Researcher: The target is a Flavobacteriaceae transcription elongation factor GreA/GreB C-terminal domain-containing protein.

Target sequence: MKYGKIIIDKKELETLKHLFSNSHNKNDKTYRLSFEKLIDELKEAKVLDSAKIPEDIVRFNSIVTIKTAFDKERTYQIVTPEKSDVANNKISVLAPMGLALFGYAQNDKINWQFPTGISTIEIISVKN

Starting minibinder: MSELEEREIWQIIDASAKGEEELRKIVKRVAKGKKKLTNEIISAVKNGDSKLFLRLVKKAARLH

A model of the two together, with the target as the first chain:
């Protein structure tokens, strides 16, 4: 973890809290694992004003390319739920992958629960 | 593992990252609309039971 903790825009943190209070995905263990991990990381998060957020941090509207242990690259844009468009790789921040990536930096490695087991995701690029 | 099995596994991996609605859509297609098998695969994904997941996807691949 490049910065030792996740980094979050102060305004975006309030948006996340609002979205979490309205979430209905409590019974999905994959979602819950990603959600509980993010909640734990939020306890130690560095909260900054927008102008101070490093350019390589995953945030709302970030275009993120990851590499999986299966030698596959995937590109997502992280959006609010109402802007979700799975066909165009715009995933909700509340989707399991959105929860897993938010606040991490380019070149970070994240353990994630795939259907095939726990494996590592590497963040290859973050474009803001 | 066959190319068909690998492709179906990857489709489910991609769908699981994107949320429940996409996961259900893709698993239903892989299971050929069979309700019990669809629910079993989704449950295995949600519980993190990767061994059961792989067995069930192999079972689904044999339905074609």
């Amino acid at each position: 973890m490049k910065y030792g903790k996740i980094i979050i825009d102060k305004k975006e943190l309030e948006t996340l809290k609002h979205l979490f209070s309205n979430s209905h995905n409590k019974n999905d263990k994959t979602y819950r694992l990603s959600f509980e991990k993010l909640i734990d990381e939020l306890k130690e998060a560095k909260v900054l004003d927008s102008a101070k957020i490093p350019e390589d941090i995953v945030r709302f509207n970030s275009i993120v390319t990851i590499k999986t242990a299966f030698d596959k690259e995937r590109t997502y844009q992280i959006v609010t739920p109402e802007k979700s468009d799975v066909a165009n790789n715009k995933i909700s921040v509340l989707a399991p992958m959105g929860l897993a990536l938010f606040g991490y930096a380019q070149n970070d490695k994240i353990n994630w629960q795939f259907p095939t087991g726990i494996s590592t995701i590497e963040i290859i690029s973050v474009k803001n | 593992m066959s190319e068909l099995e690998e492709r179906e596994i990857w489709q489910i991996i991609d769908a699981s990252a994107k949320g429940e609605e996409e996961l259900r859509k893709i698993v239903k297609r892989v299971a050929k609309g069979k309700k019990k098998l669809t629910n079993e695969i989704i449950s295995a994904v949600k519980n993190g039971d990767s061994k059961l997941f792989l067995r069930l996807v192999k079972k689904a691949a044999r339905l074609h």

Modeller: Every structure and binding outcome here comes from computed predictions rather than measurement.

Researcher: In what direction, if any, would valine in place of the binder's Trp10 and tryptophan in place of Lys18 move binding?

Modeller: Upward, by prediction, making this the best design so far. Lys18 lies against target Val86 and Ile91; the broad tryptophan ring also reaches Tyr76, Asp85, Asn89 and Lys90. Val10 keeps target Phe70 but loses Lys72. The ring's wider coverage plausibly helps, though this mutant cannot separate the changes.

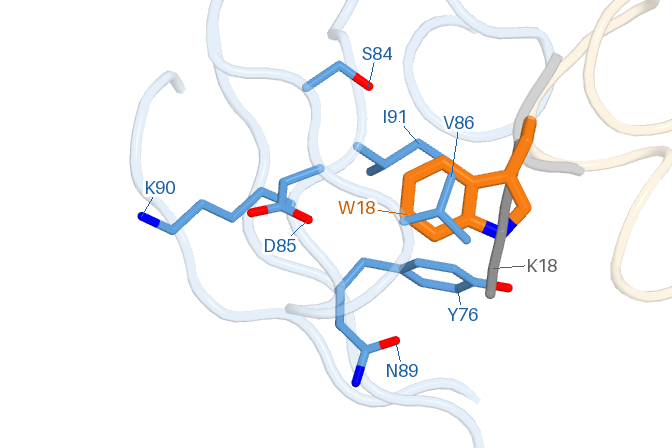
Tryptophan in place of Lys18 near target Tyr76, Val86 and Ile91, with the old side chain gray, the new orange and target residues blue. In every panel, a dashed line is a polar contact in that particular model; the text goes by what most predictions agree on, which may be fewer bonds.

Researcher: Is isoleucine in place of Val10, with glutamate in place of Ala17, worth pursuing?

Modeller: No, it is predicted to bind far worse. Ala17 rests on target Met97, and their backbones share a hydrogen bond. Glutamate keeps both contacts and bonds with target Arg74 and Tyr76, but the binder shifts and Ile10 loses target Phe70. New polar contacts need not mean a better fit.

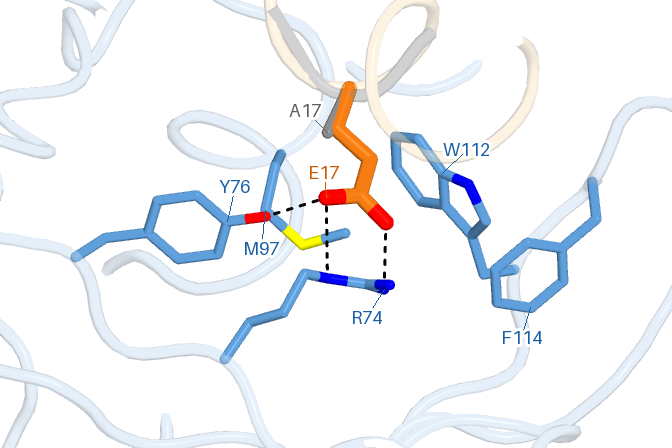
Glutamate in place of Ala17 near target Arg74, Tyr76 and Met97.

Researcher: Does arginine in place of Ala17, with asparagine in place of Gly48, cost us anything?

Modeller: Yes, predicted binding falls. Arginine adds hydrogen bonds to target Thr68 and Tyr76 and a salt bridge to Asp71, but approaches the positive Arg74, which may repel it. Asn48 settles against target Gln113, while binder Ser16 loses its packing against target Pro115.

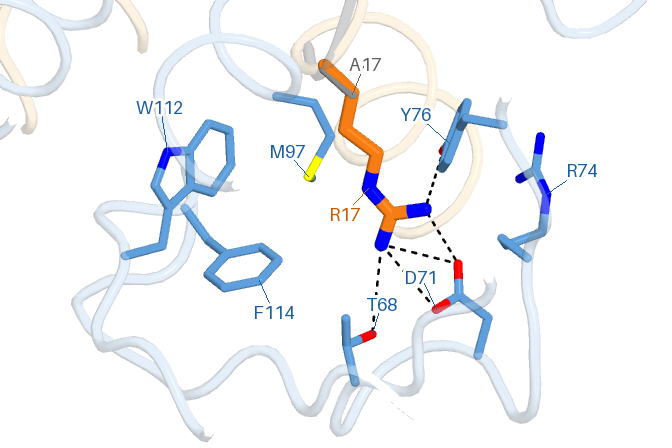
Arginine in place of Ala17 near target Thr68, Asp71 and Arg74.

Researcher: Does binding get worse or better with glutamate in place of Asp14 and asparagine in place of Ala17?

Modeller: Far worse, the prediction says. Asp14 ordinarily forms a salt bridge with target Arg74, but this mutant cannot be placed reliably on the target, so contacts cannot explain the drop.

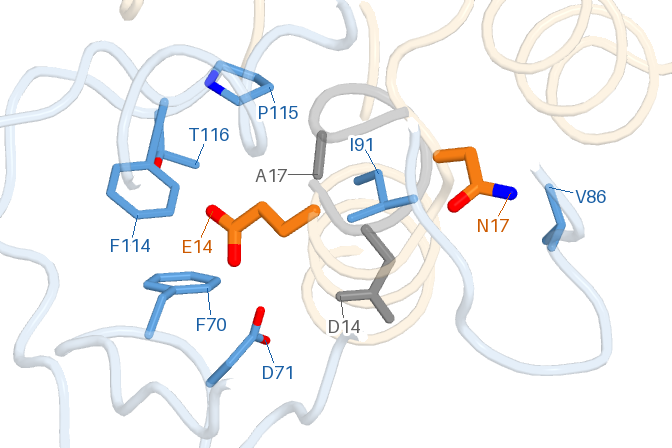
Glutamate in place of Asp14 and asparagine in place of Ala17, overlaid on the earlier pose near target Phe70, Asp71 and Phe114.

Researcher: Is glutamate in place of Ser16, with lysine in place of Ala17, likely to strengthen binding?

Modeller: No, it is expected to weaken it greatly. Position 16 still touches target Pro115, and Lys17 keeps target Met97 while adding a salt bridge to Asp71. Those contacts don't explain the loss. Every larger residue at 17 accompanies a decline, suggesting limited room, though none comes alone.

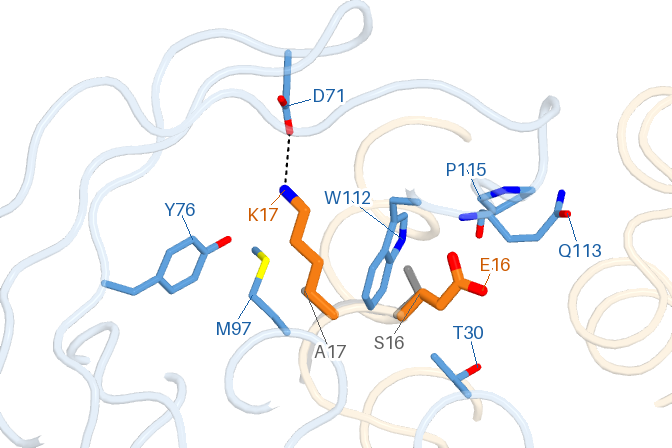
Glutamate in place of Ser16 and lysine in place of Ala17 near target Asp71, Met97 and Pro115.

Researcher: Do leucine in place of Glu8 and lysine in place of Val10 make this a weaker binder?

Modeller: No, a stronger one in the prediction, and both changes carry forward. Position 10 trades packing against target Phe70 for a salt bridge with Asp71, despite nearby Arg74. Neither residue at 8 makes lasting target contact. The bridge may help, but so may removing a negative charge at 8.

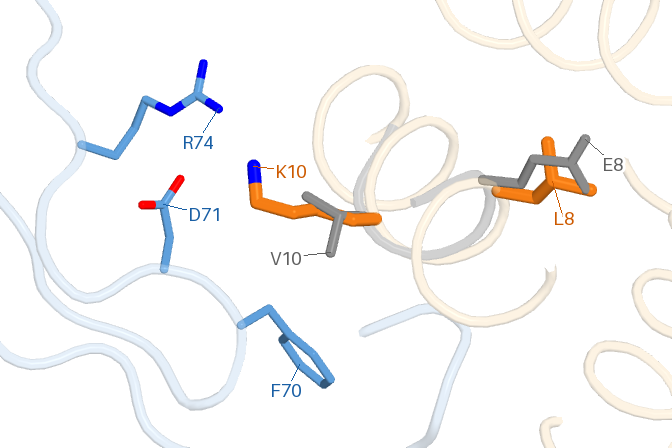
Leucine in place of Glu8 and lysine in place of Val10, with target Phe70, Asp71 and Arg74.

Researcher: Which way, if any, would tyrosine in place of Ser16 move binding?

Modeller: Predicted binding stays about where it is, so serine remains. Serine only grazes target Pro96, Trp112 and Pro115. Tyrosine presses against them and hydrogen-bonds to target Thr30 and the Tyr31 backbone, yet these contacts bring no clear gain.

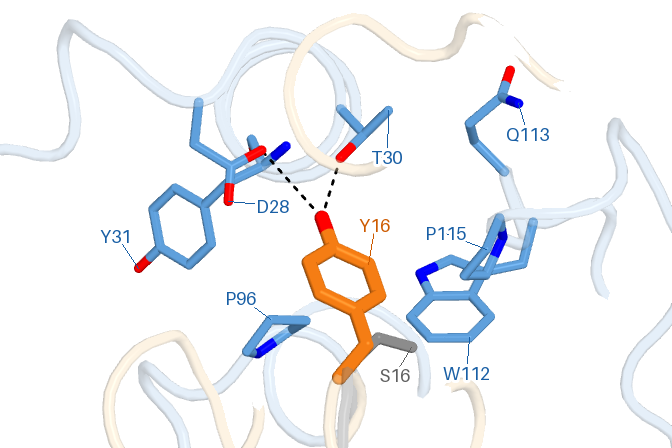
Tyrosine in place of Ser16 near target Thr30, Pro96, Trp112 and Pro115.

Researcher: Is putting lysine back in place of Trp18 worth pursuing?

Modeller: No, modelled binding is far worse. Lysine keeps target Val86 and Ile91 and hydrogen-bonds to Asn89, but gives up Tyr76, Asp85 and Lys90. Binder Lys10 also loses its salt bridge. This isolates the value of Trp18, whose flat ring probably covers a surface that a slender chain cannot.

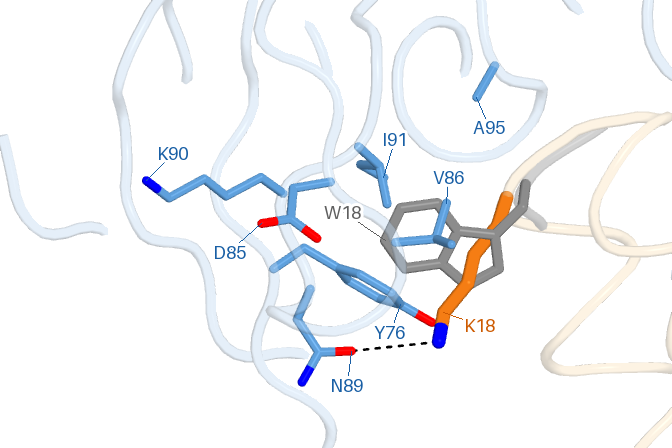
Lysine in place of Trp18 near target Tyr76, Val86, Asn89 and Ile91.

Researcher: Does arginine in place of Ser16 cost any binding?

Modeller: No, it gains predicted binding and becomes the best design so far. Where serine makes only glancing contact, arginine forms a salt bridge with target Asp28, hydrogen-bonds to Thr30 and lies against Pro115. The backbones of binder Val45 and Lys46 also gain hydrogen bonds to target Thr30. Length combined with positive charge seems to suit this site.

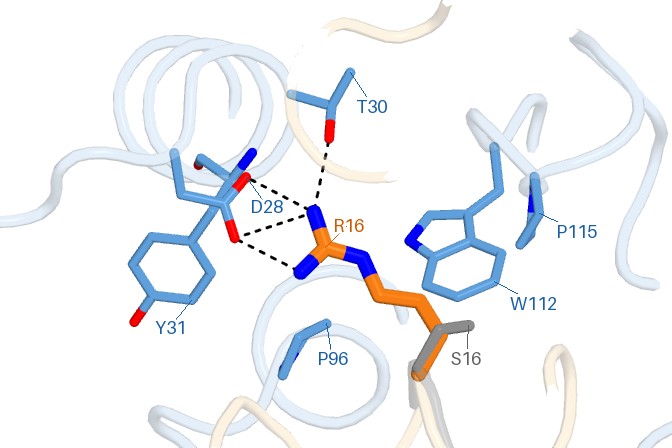
Arginine in place of Ser16 near target Asp28, Thr30 and Pro115.

Researcher: Is binding worse or better with asparagine in place of Lys10 and proline in place of Arg16?

Modeller: Far worse, as computed. Lys10, which now rests on target Phe70, gives way to an asparagine bonded to target Lys72. Proline keeps target Pro115 but loses Asp28 and Thr30. Lacking a backbone amide hydrogen, it may also disturb the first helix, making it the likelier cause.

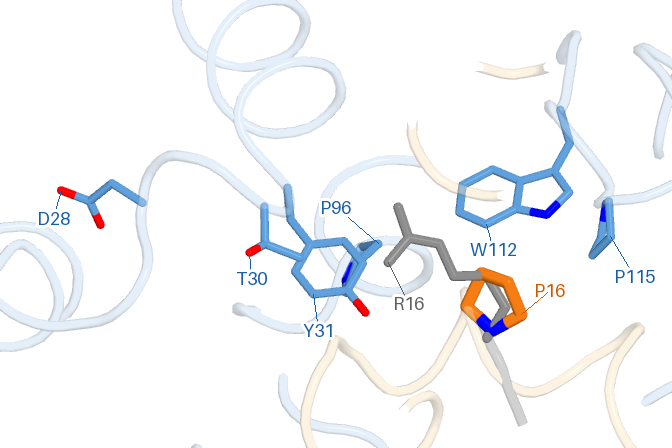
Proline in place of Arg16 near target Asp28, Thr30 and Pro115.

Researcher: Is asparagine in place of Asp14 likely to strengthen binding?

Modeller: No, it is predicted to be roughly neutral, and aspartate stays. The salt bridge with target Arg74 becomes a hydrogen bond with packing, while the like-charge pairing with target Asp71 disappears. Lost attraction and relieved repulsion may cancel.

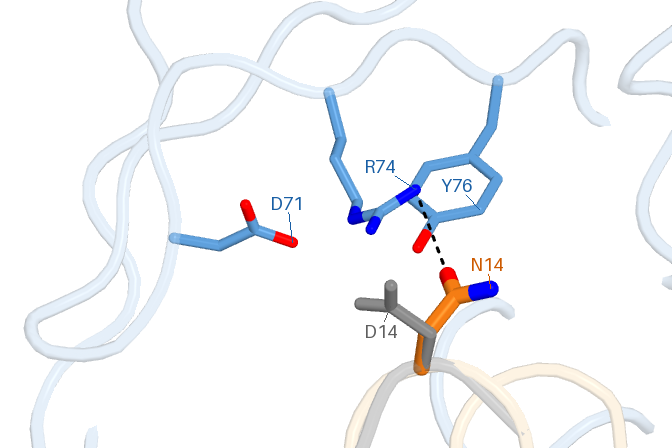
Asparagine in place of Asp14 near target Asp71 and Arg74.

Researcher: Does aspartate in place of both Glu20 and Glu21 weaken the binder?

Modeller: No, computed binding is essentially unchanged, and the glutamates stay. Shortening position 20 still leaves a negative charge near target Asp28, and position 21 has no persistent target contact either way.

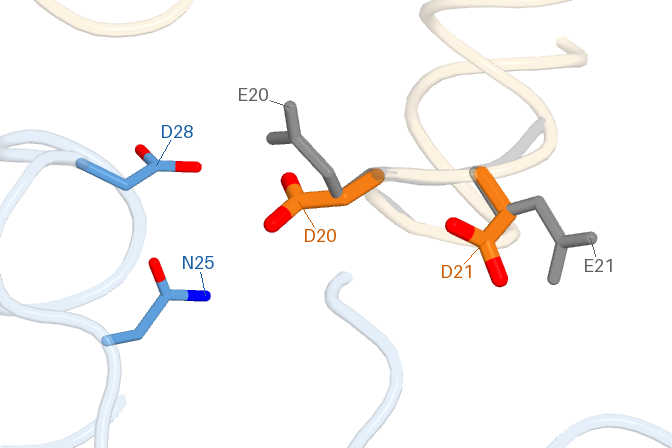
Aspartate in place of Glu20 and Glu21, with target Asn25 and Asp28.

Researcher: In what direction, if any, would leucine in place of Ile13 and aspartate in place of Gly48 move binding?

Modeller: Sharply downward, by prediction. Leucine keeps isoleucine's contacts with target Phe70, Phe114 and Pro115, and Asp48 meets target Gln113. However, binder Arg16 loses its salt bridge to target Asp28, and Val45 its bond to target Thr30. Either change could be unsettling that region.

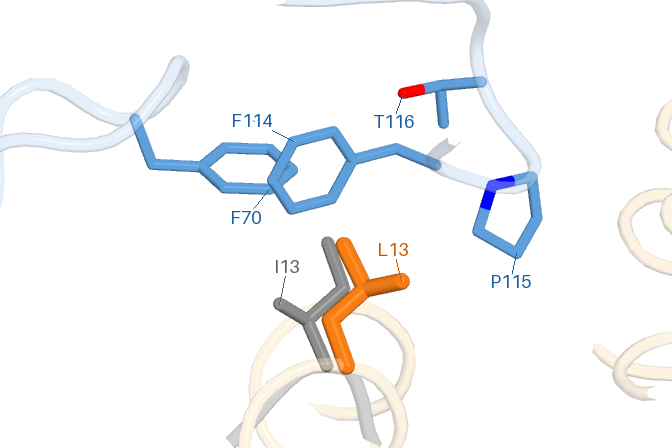
Leucine in place of Ile13 near target Phe70, Phe114 and Pro115.

Researcher: Is arginine in place of Lys10 worth pursuing?

Modeller: Not for binding, which is predicted to be about the same, so lysine stays. Arginine keeps the charge and swaps packing against target Phe70 for a hydrogen bond to its backbone, apparently an even trade.

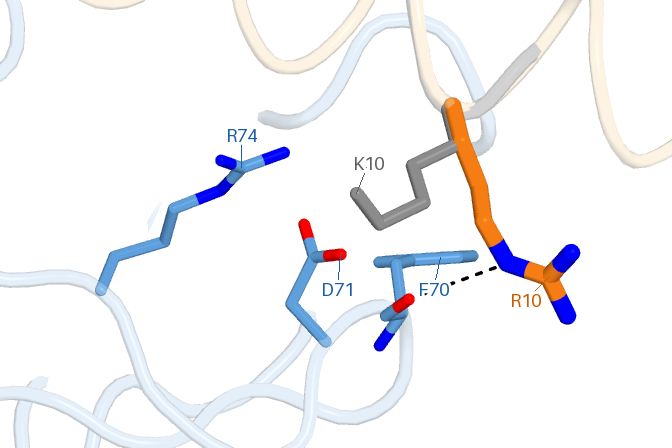
Arginine in place of Lys10 near target Phe70, Asp71 and Arg74.

Researcher: Does leucine in place of Ile13 cost anything on its own?

Modeller: Yes, much of the predicted binding is lost. Leucine keeps target Phe70 but leaves Phe114 and Pro115. The binder shifts, and its Arg16 loses target Asp28, Thr30 and Pro115. Isoleucine is the same size but branches nearer the backbone, so shape probably matters here. This change could also account for the earlier loss alongside Asp48.

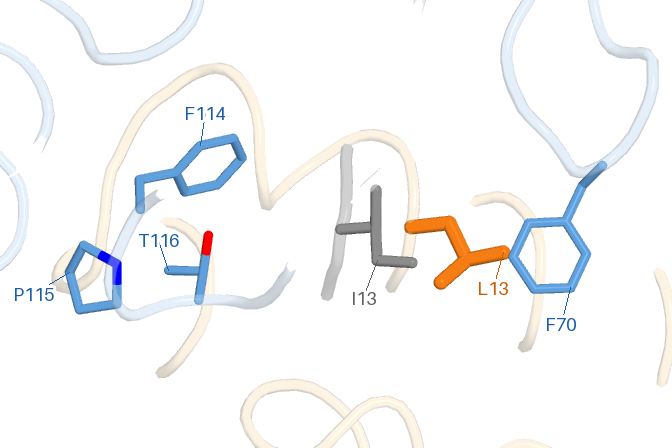
Leucine in place of Ile13, with target Phe70, Phe114, Pro115 and Thr116.

Researcher: Does phenylalanine in place of Lys46 make a weaker binder?

Modeller: No, modelled binding holds about level, and lysine stays. Phenylalanine adds contact with target Asn27 while keeping Asp28 and the backbone-to-backbone bonds with Lys29 and Thr30. Those bonds need no particular side chain, which may explain the tolerance.

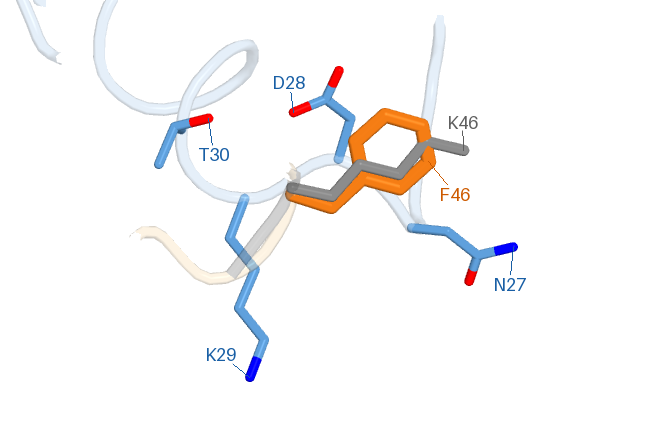
Phenylalanine in place of Lys46 near target Asn27, Asp28, Lys29 and Thr30.

Researcher: Which design is best overall?

Modeller: The one carrying Leu8, Lys10, Arg16 and Trp18. It is predicted to bind far better than the start, with a confidently modelled interface.

Final sequence: MSELEERLIKQIIDARAWGEEELRKIVKRVAKGKKKLTNEIISAVKNGDSKLFLRLVKKAARLH

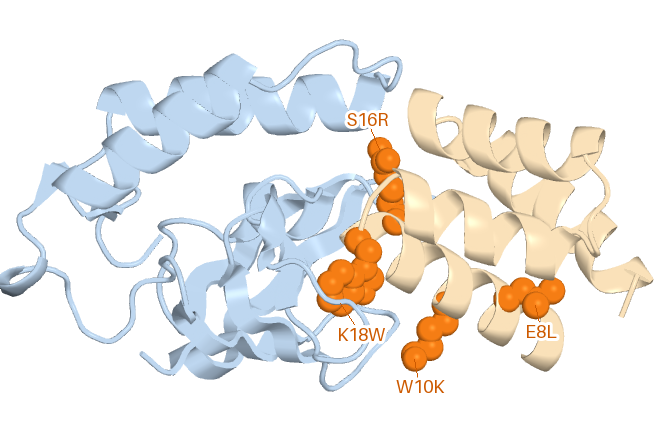
The final complex, with the target pale blue, the binder pale orange and side chains that differ from the start as orange spheres.

Researcher: What does this target want from a binder?

Modeller: The predictions favor a first helix with isoleucine at 13 against target Phe70, Phe114 and Pro115, arginine at 16 reaching target Asp28 and Thr30, and tryptophan at 18 across the target's Tyr76, Val86 and Ile91 patch. They appear to favor small alanine at 17 against target Met97, though that evidence comes from paired changes.

Further along, the binder's backbone at 45 and 46 bonds to target Thr30. Its Ser50 and Phe53 meet target Thr116, but no mutant probes them. Position 10 accepts lysine or arginine, 14 aspartate or asparagine, and 46 lysine or phenylalanine. The predictions argue against leucine at 13 and lysine at 18 and, less directly, against proline at 16 and larger polar or charged residues at 17, even when those add salt bridges.